# Mutating a minibinder against an ArsR regulatory protein

The target was the regulatory protein ArsR from Pseudomonadota.

Target sequence: MSELDTLLEQVSGYFAVLSEPTRLKIIHALCNGEKSVNDIVEEVDSTQSNISRHLNLMYRAGVLQRRKEGTLVLYQVKEPTVVELCRTVCVHVAAKLDTVPVDSRQLPDFFKQP

Starting binder sequence: SSELNRLARELRRLAREIKRALRENASLREIRRLVHEFLSTYREFLRVYRASGGDFSPEDMYSIVGMSSSEFFGALVLAQALAIVLDQILDN

Backbone model:
Amino acid sequence: MSELDTLLEQVSGYFAVLSEPTRLKIIHALCNGEKSVNDIVEEVDSTQSNISRHLNLMYRAGVLQRRKEGTLVLYQVKEPTVVELCRTVCVHVAAKLDTVPVDSRQLPDFFKQP
Amino acid sequence: SSELNRLARELRRLAREIKRALRENASLREIRRLVHEFLSTYREFLRVYRASGGDFSPEDMYSIVGMSSSEFFGALVLAQALAIVLDQILDN
């Protein structure tokens, strides 16, 4: 319809890709650089088939990019701003939790930058 | 500090300009320019804030910026999402 409506539909589709805990964990695993599928599987503590499914979905959606190095496939976040967005939301949500003691000492290292 | 106050004023101005641009159907290129300027200003604000001994507390940052927590969080998330999507649309 309007250009704004089309833009918001695209934004909504992007958020839908991010709205899954395993995919958020994958972004966290990749926030400091590219990793192989096996490294992601180990860090996220899920099955290889499940991680591969999420990685392919995120790649086709344009959230991740990948390259080959020999026999390995290395994934990384395509736009660094995706990590910033996830961090912004996680920090805000953690700060708002009333029933769990969450202060700066207990904030996870989830999206901490080195 | 005076540098944090200057950056806070810029963040407030850019947040208003982004809302205005969306409301008035500005071009996608203009919206992209504004959201990137907002994010660039935000990243500089964070660098200065951390250098002055601030911790990563959203409430402290919101207070310094002079926007309510819901206003600033909303502006930031919106700018980040728009920057991501507009870069894909306009550069690819």
């Amino acid at each position: 319809m309007s250009e704004l409506d089309t833009l918001l539909e695209q934004v909504s589709g992007y958020f839908a890709v991010l709205s899954e805990p395993t995919r958020l964990k994958i972004i966290h695993a990749l926030c400091n650089g590219e990793k192989s599928v096996n490294d992601i599987v180990e860090e996220v503590d899920s099955t290889q088939s499940n991680i591969s499914r999420h990685l392919n979905l995120m790649y086709r959606a344009g959230v991740l990019q990948r390259r080959k190095e020999g026999t390995l496939v290395l994934y990384q976040v395509k736009e660094p701003t995706v990590v910033e967005l996830c961090r912004t939301v996680c920090v805000h949500v953690a700060a708002k939790l009333d029933t769990v003691p969450v202060d700066s000492r207990q904030l996870p290292d989830f999206f901490k930058q080195p | 500090s005076s540098e944090l106050n200057r950056l806070a004023r810029e963040l407030r101005r850019l947040a208003r300009e982004i809302k205005r641009a969306l409301r008035e159907n500005a071009s996608l290129r203009e919206i992209r320019r504004l959201v990137h300027e907002f994010l660039s200003t935000y990243r500089e604000f964070l660098r200065v804030y951390r250098a002055s001994g601030g911790d990563f507390s959203p409430e402290d940052m919101y207070s310094i910026v002079g926007m309510s927590s819901s206003e600033f969080f909303g502006a930031l998330v919106l700018a980040q999402a728009l920057a991501i999507v507009l870069d894909q649309i306009l550069d690819n």

Every structure and every effect on binding described here was computed, not measured in an experiment.

## P58L and V85M

In the starting binder, the first baseline, Pro58 in helix 3 rested on target Val91, and Val85 in helix 4 on target Leu7, Gln10 and Val11. When P58L and V85M were modeled, the complex was destabilized, so neither was kept. The mutant could not be placed reliably on the target. Longer side chains may have fitted these sites poorly.

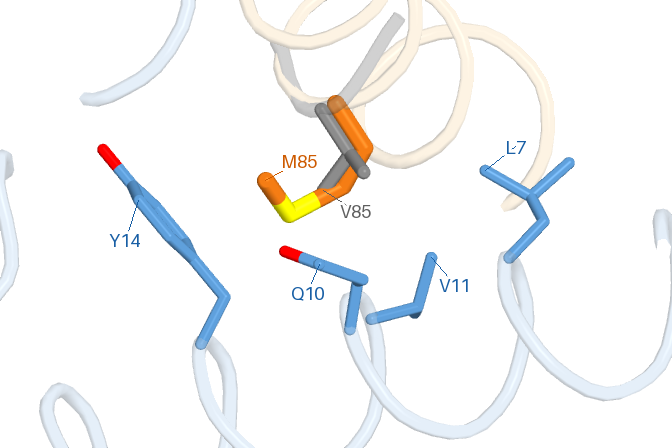
V85M, with the old side chain gray, the new one orange, and target Leu7, Gln10, Val11 and Tyr14 blue. These views use one predicted model apiece and draw its polar contacts as dashes; only those that persist from model to model count as bonds in the text.

## L22Y, I84W and N92Y

Binder Leu22 grazed target Leu4, Ile84 in helix 4 lay against target Tyr14, Thr81 and Val82, and the binder's terminal Asn92 had no stable partner. With L22Y, I84W and N92Y, predicted affinity fell far below the baseline, which stayed in place. No dependable binding mode emerged; tryptophan was possibly too bulky for the isoleucine's site.

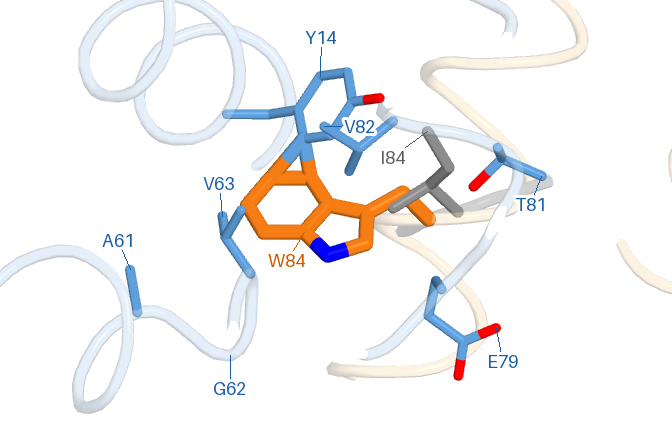
I84W among target residues including Tyr14, Thr81 and Val82.

## F73Y, L76Q and Q80K

Along binder helix 4, Phe73 covered target Thr88, Val89 and His92, and Leu76 touched target Thr88. Binder Gln80 hydrogen-bonded to that threonine and contacted target Thr81, Glu84 and Leu85. F73Y, L76Q and Q80K were predicted to reduce affinity greatly and were discarded. The new contacts were uncertain, but added polarity plausibly suited this largely nonpolar patch badly.

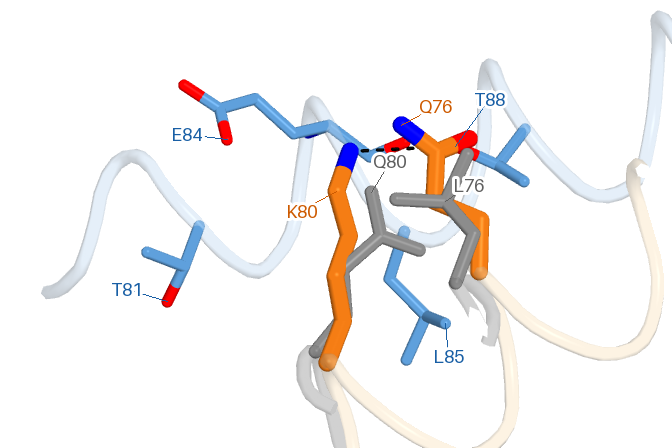
Q80K and L76Q with target Thr81, Glu84, Leu85 and Thr88.

## L28I, I84D and Q88E

Binder Leu28 brushed target Glu3 and Leu7, Ile84 sat against target Tyr14, Thr81 and Val82, and Gln88 hydrogen-bonded to the backbone of target Gly62. Modeling suggested that, upon L28I, I84D and Q88E, the binder lost much affinity, so the baseline stood. No trustworthy placement was found. The new carboxylates may have been repelled by target Glu79, already close to binder Asp87.

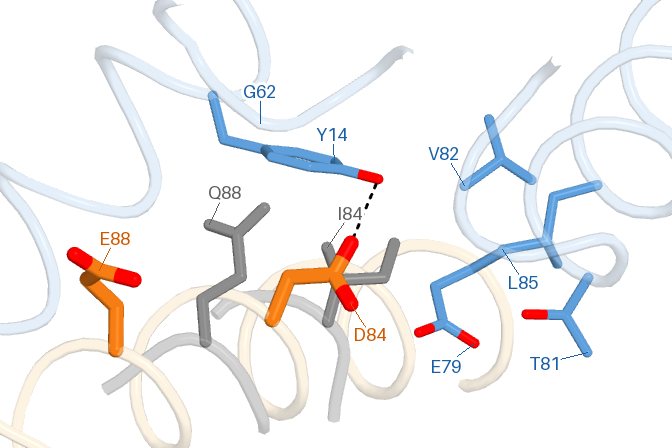
I84D and Q88E near target Tyr14, Gly62, Glu79 and Val82.

## F73A, L76P and A81V

Binder Phe73 and Leu76 both touched target Thr88, while Ala81 met target Phe15. When F73A, L76P and A81V were modeled, the complex was strongly destabilized, and the mutant was dropped. Its geometry was unresolved, though losing a ring, putting proline in a helix and crowding position 81 could each have contributed.

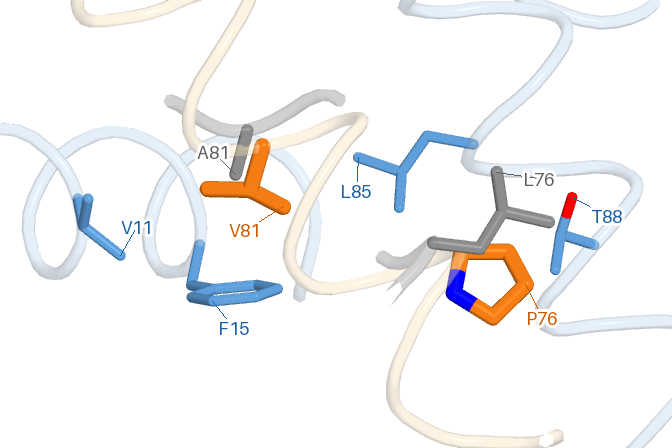
A81V and L76P with target Val11, Phe15, Leu85 and Thr88.

## M61I, Q80Y and A81G

Binder Met61 in helix 3 made no lasting contact, Gln80 engaged target Thr81, Glu84, Leu85 and Thr88, and Ala81 touched target Phe15. With M61I, Q80Y and A81G, predicted affinity rose greatly, and this mutant became the baseline.

Binder Tyr80 packed against all four of the glutamine's partners, without the hydrogen bond, and Gly81 only skimmed target Val11 and Phe15. Elsewhere in the binder, Val77 gained contact with target Phe15 and Tyr62 with target His92, Arg43 lost its hydrogen bond to target Thr81, and Ile61 stayed unengaged. A broad ring beside a tiny residue may have seated helix 4 better, although no mutation was tested alone.

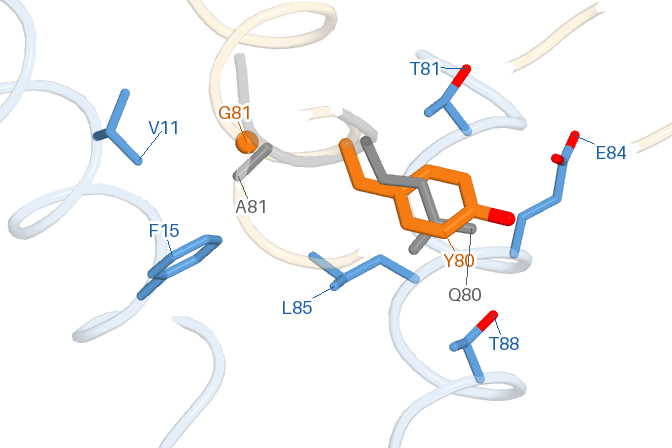
Q80Y and A81G with target Val11, Phe15, Thr81, Glu84, Leu85 and Thr88.

## Y80F, L82F and L86P

Binder Tyr80 lay along the target helix from Thr81 to Thr88, while binder Leu82 and Leu86 shared target Leu7. Y80F, L82F and L86P were predicted to reduce affinity sharply and were not kept. The model gave no reliable arrangement. Proline, which cannot donate a backbone hydrogen bond, may have distorted helix 4.

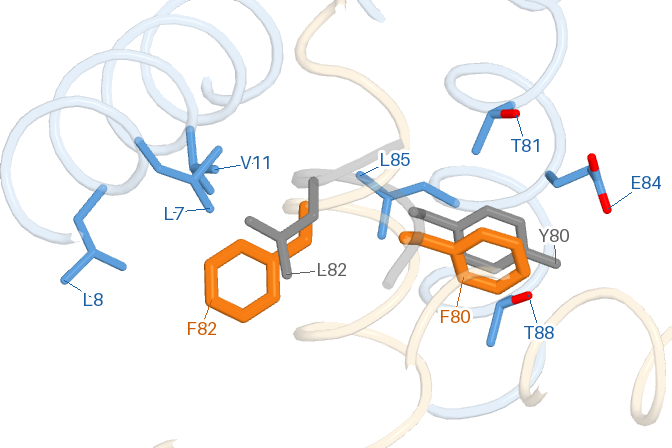
Y80F and L82F near target Leu7, Val11, Thr81 and Thr88.

## Q88Y and I89A

Binder Gln88 hydrogen-bonded to the backbone of target Gly62, and Ile89 lightly touched target Leu7 and Gln10. Modeling suggested that, upon Q88Y and I89A, the binder lost much affinity, leaving the baseline unchanged. Tyr88 merely grazed target Lys78, Ala89 had no stable partner, and binder Val77 came off target Leu85. The ring apparently offered little in exchange for the lost hydrogen bond and packing.

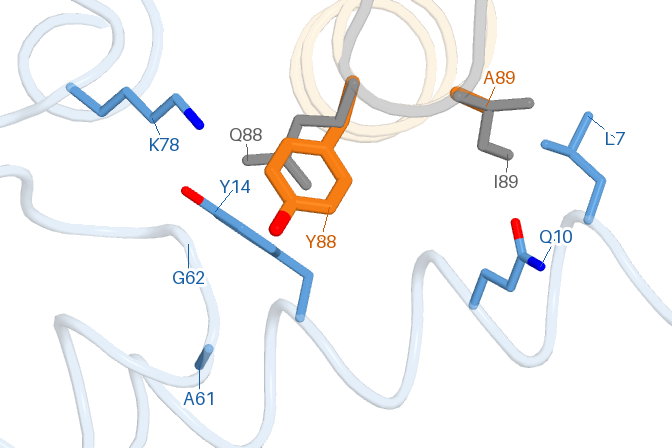
Q88Y and I89A near target Leu7, Gln10, Gly62 and Lys78.

## L76Y, Y80W and L86F

Binder Leu76 and Tyr80 met at target Thr88, and Leu86 touched target Leu7. When L76Y, Y80W and L86F were modeled, the complex was severely destabilized, and the mutant was set aside. It had no well-defined position on the target, perhaps because the enlarged side chains overfilled the interface.

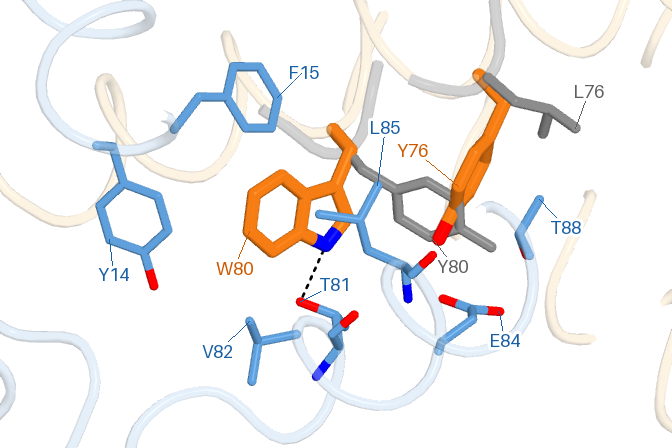
Y80W and L76Y near target Thr81, Glu84, Leu85 and Thr88.

## F73D and N92Q

Binder Phe73 covered target Thr88, Val89 and His92, whereas binder Asn92 had no regular contact. With F73D and N92Q, predicted affinity dropped far below the baseline, which was retained. Asp73 hydrogen-bonded to target His92, but binder Tyr62 left that histidine and binder Pro58 left target Val91. Since Gln92 also lacked contacts, the missing ring was the likelier cause.

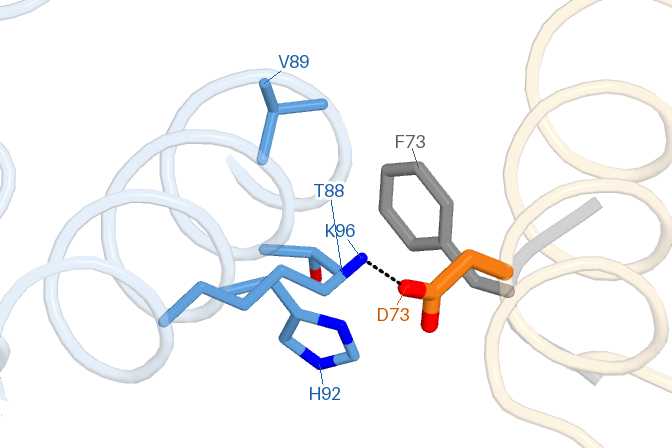
F73D with target Thr88, Val89, His92 and Lys96.

## R43M and F73V

Arg43 in binder helix 2 formed a salt bridge with target Glu84, and Phe73 lay over target Thr88, Val89 and His92. R43M and F73V were predicted to reduce affinity greatly and were rejected. New contacts could not be assigned, but methionine cannot form a salt bridge, and valine was probably too short to replace the ring.

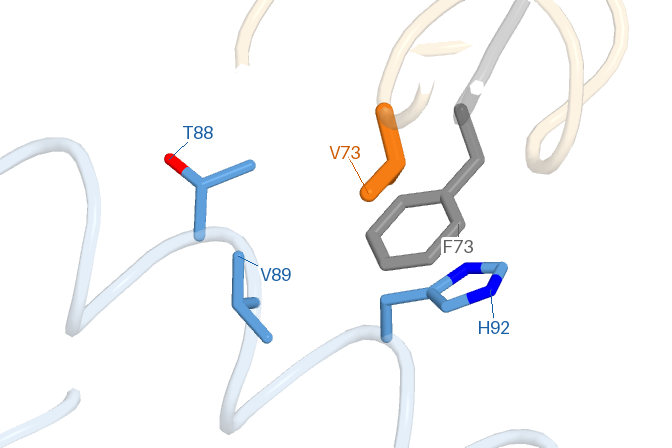
F73V with target Thr88, Val89 and His92.

## F56Y, P58I and Y80Q

Phe56, in a binder loop, touched target Pro114, Pro58 rested on target Val91 and Ala95, and Tyr80 covered target Thr81, Glu84, Leu85 and Thr88. Modeling suggested that, upon F56Y, P58I and Y80Q, the binder lost a great deal of affinity, so the baseline held.

Tyr56 disengaged, and Ile58 kept only target Val91. Gln80 touched target Thr81 and Leu85 and hydrogen-bonded to target Thr88 and the Glu84 backbone. Those bonds seemingly did not repay the lost packing.

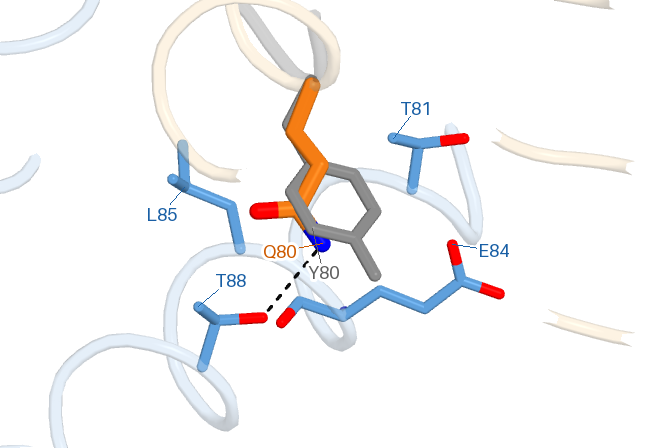
Y80Q with target Thr81, Glu84, Leu85 and Thr88.

## I61M, Y80M and G81A

Binder Ile61 had no stable partner, Tyr80 spanned target Thr81 to Thr88, and Gly81 skimmed target Val11 and Phe15. When I61M, Y80M and G81A were modeled, the complex was strongly destabilized, and none was kept.

Met80 reached the same residues as tyrosine, Ala81 pressed on target Phe15, and Met61 stayed unengaged, while binder Tyr62 lost target His92. A flexible chain and an extra methyl may have shifted how the binder sat.

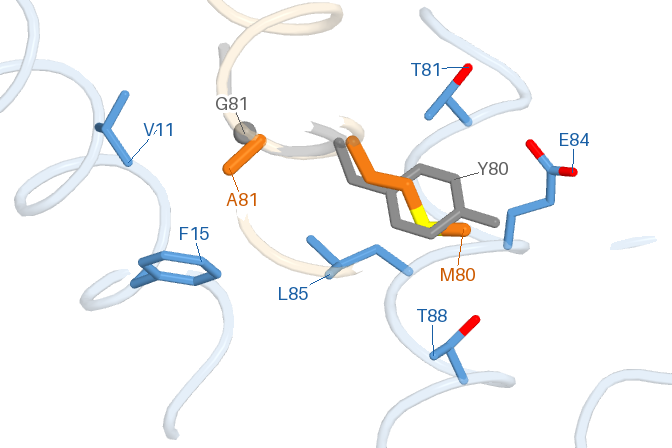
Y80M and G81A near target Phe15, Thr81, Leu85 and Thr88.

## R50F, S57N and Y80L

Binder Arg50 brushed target Pro114, Ser57 made no lasting contact, and Tyr80 reached from target Thr81 to Thr88. With R50F, S57N and Y80L, predicted affinity was much lower, and the baseline remained. Phe50 met target Gln113, and Asn57 found no partner. Leu80 kept target Thr81, Glu84 and Leu85 but missed Thr88, suggesting that its shorter reach contributed.

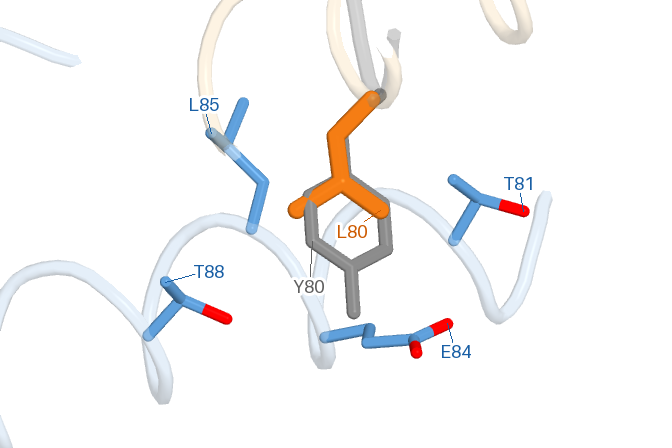
Y80L with target Thr81, Glu84, Leu85 and Thr88.

## I84W and I89R

Binder Ile84 nestled against target Tyr14, Thr81 and Val82, and Ile89 grazed target Leu7 and Gln10. I84W and I89R were predicted to reduce affinity and were not carried forward.

Trp84 lay on target Tyr14 and Gly62, while Arg89 only brushed target Glu3, Thr6 and Gln10. Binder Tyr80 lost target Thr88, and binder Gln88 lost its hydrogen bond. The bulky indole may have displaced helix 4, outweighing any relief from binder Asp87 moving away from target Glu79.

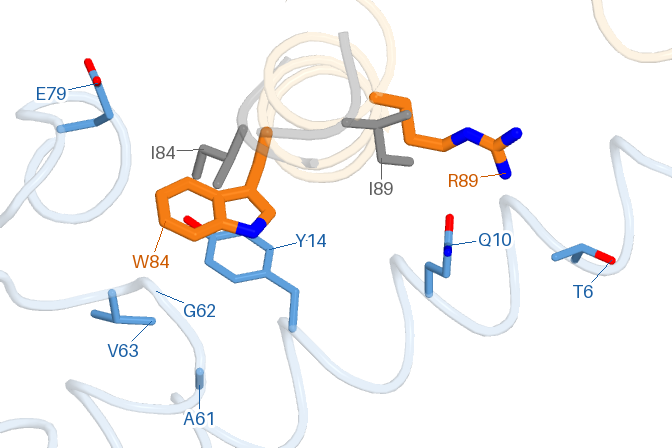
I84W and I89R near target Thr6, Gln10, Tyr14 and Gly62.

## F56E and A83Y

Binder Phe56 leaned on target Pro114, and Ala83 in helix 4 had no consistent contact. Modeling suggested that, upon F56E and A83Y, the binder gained affinity, making this mutant the baseline.

Glu56 formed a salt bridge with target Arg87, Tyr83 packed against target Thr81, and binder Arg43 regained its hydrogen bond to that threonine. The charge pair, the added aromatic surface or both could explain the gain.

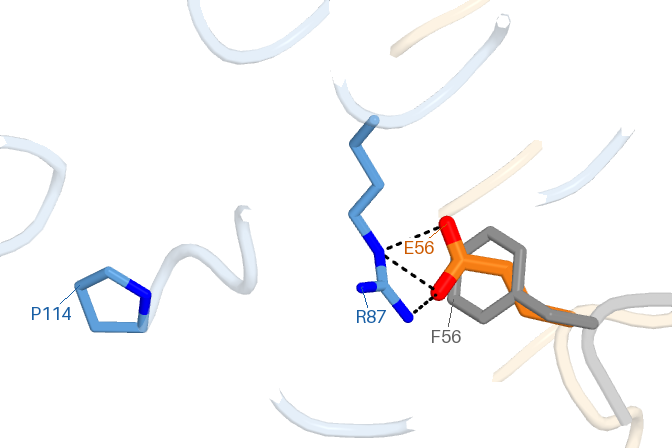
F56E with target Arg87 and Pro114.

## S52E and E59R

Binder Ser52 in helix 2 had no stable partner, and Glu59 in helix 3 just reached target Ala95. When S52E and E59R were modeled, the complex was essentially unaffected, and the baseline stayed. Neither new side chain held a contact, so both probably lay too far out for their charges to matter.

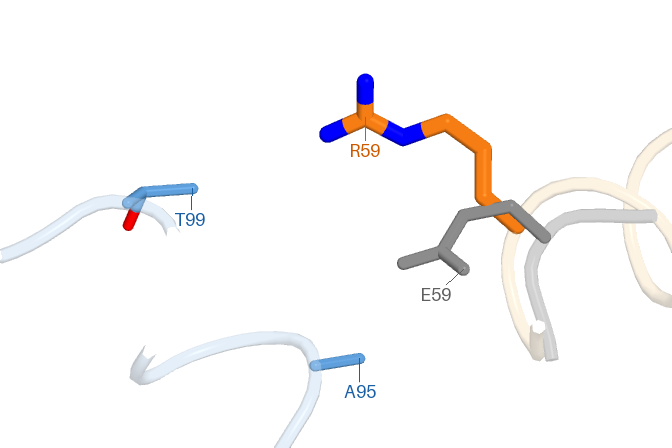
E59R with target Ala95 and Thr99.

## P58Y, F73L and Y80F

Binder Pro58 touched target Val91 and Ala95, Phe73 covered target Thr88, Val89 and His92, and Tyr80 spanned target Thr81 to Thr88. With P58Y, F73L and Y80F, predicted affinity fell steeply, and the mutant was discarded.

Tyr58 only grazed target His92, which was also the sole partner left to Leu73. Binder Arg43 lost its bond to target Thr81, and binder Ile89 came off target Gln10. Phe80 kept the tyrosine's contacts, hinting that the loss arose at the other positions.

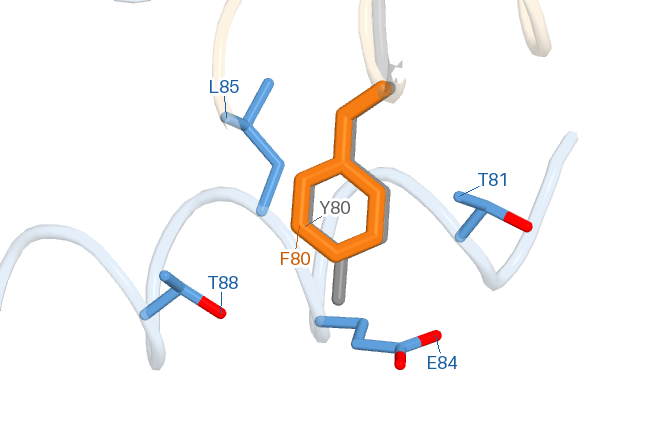
Y80F with target Thr81, Glu84, Leu85 and Thr88.

## The final design and what the target wants

The best design carried F56E, M61I, Q80Y, A81G and A83Y. It had a confidently modeled interface and was predicted to bind far better than the starting binder.

Final sequence: SSELNRLARELRRLAREIKRALRENASLREIRRLVHEFLSTYREFLRVYRASGGDESPEDIYSIVGMSSSEFFGALVLAYGLYIVLDQILDN

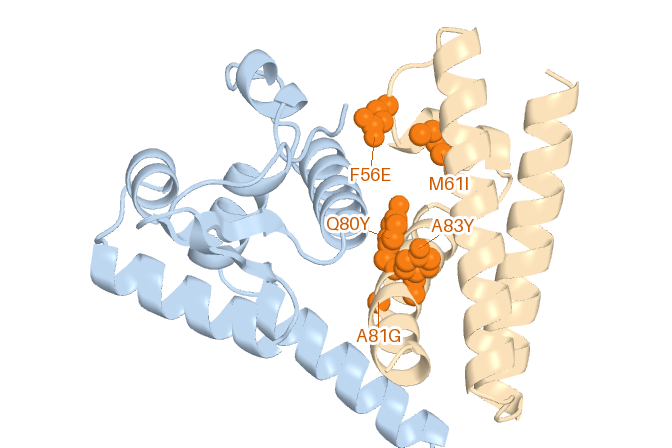
The final complex, with the target pale blue, the binder pale orange and side chains that differ from the start as orange spheres.

The predictions favored an interface carried by binder helix 4. It had phenylalanine at 73 over target Thr88, Val89 and His92, tyrosine at 80 paired with glycine at 81, and tyrosine at 83 on target Thr81. Aliphatic side chains at binder positions 76, 77, 82, 84, 85 and 86 completed the packing, helped by Pro58 and Tyr62 in helix 3.

Around that core, the models favored matched polar partners: binder Arg43 with target Glu84, binder Glu56 with target Arg87, and binder Gln88 with the backbone of target Gly62.

They disfavored mutants that replaced binder Pro58, Phe73, Tyr80 or Gln88, put proline in helix 4, or brought bulk or negative charge to position 84. Because mutations always came in groups, each single-position preference remained an inference.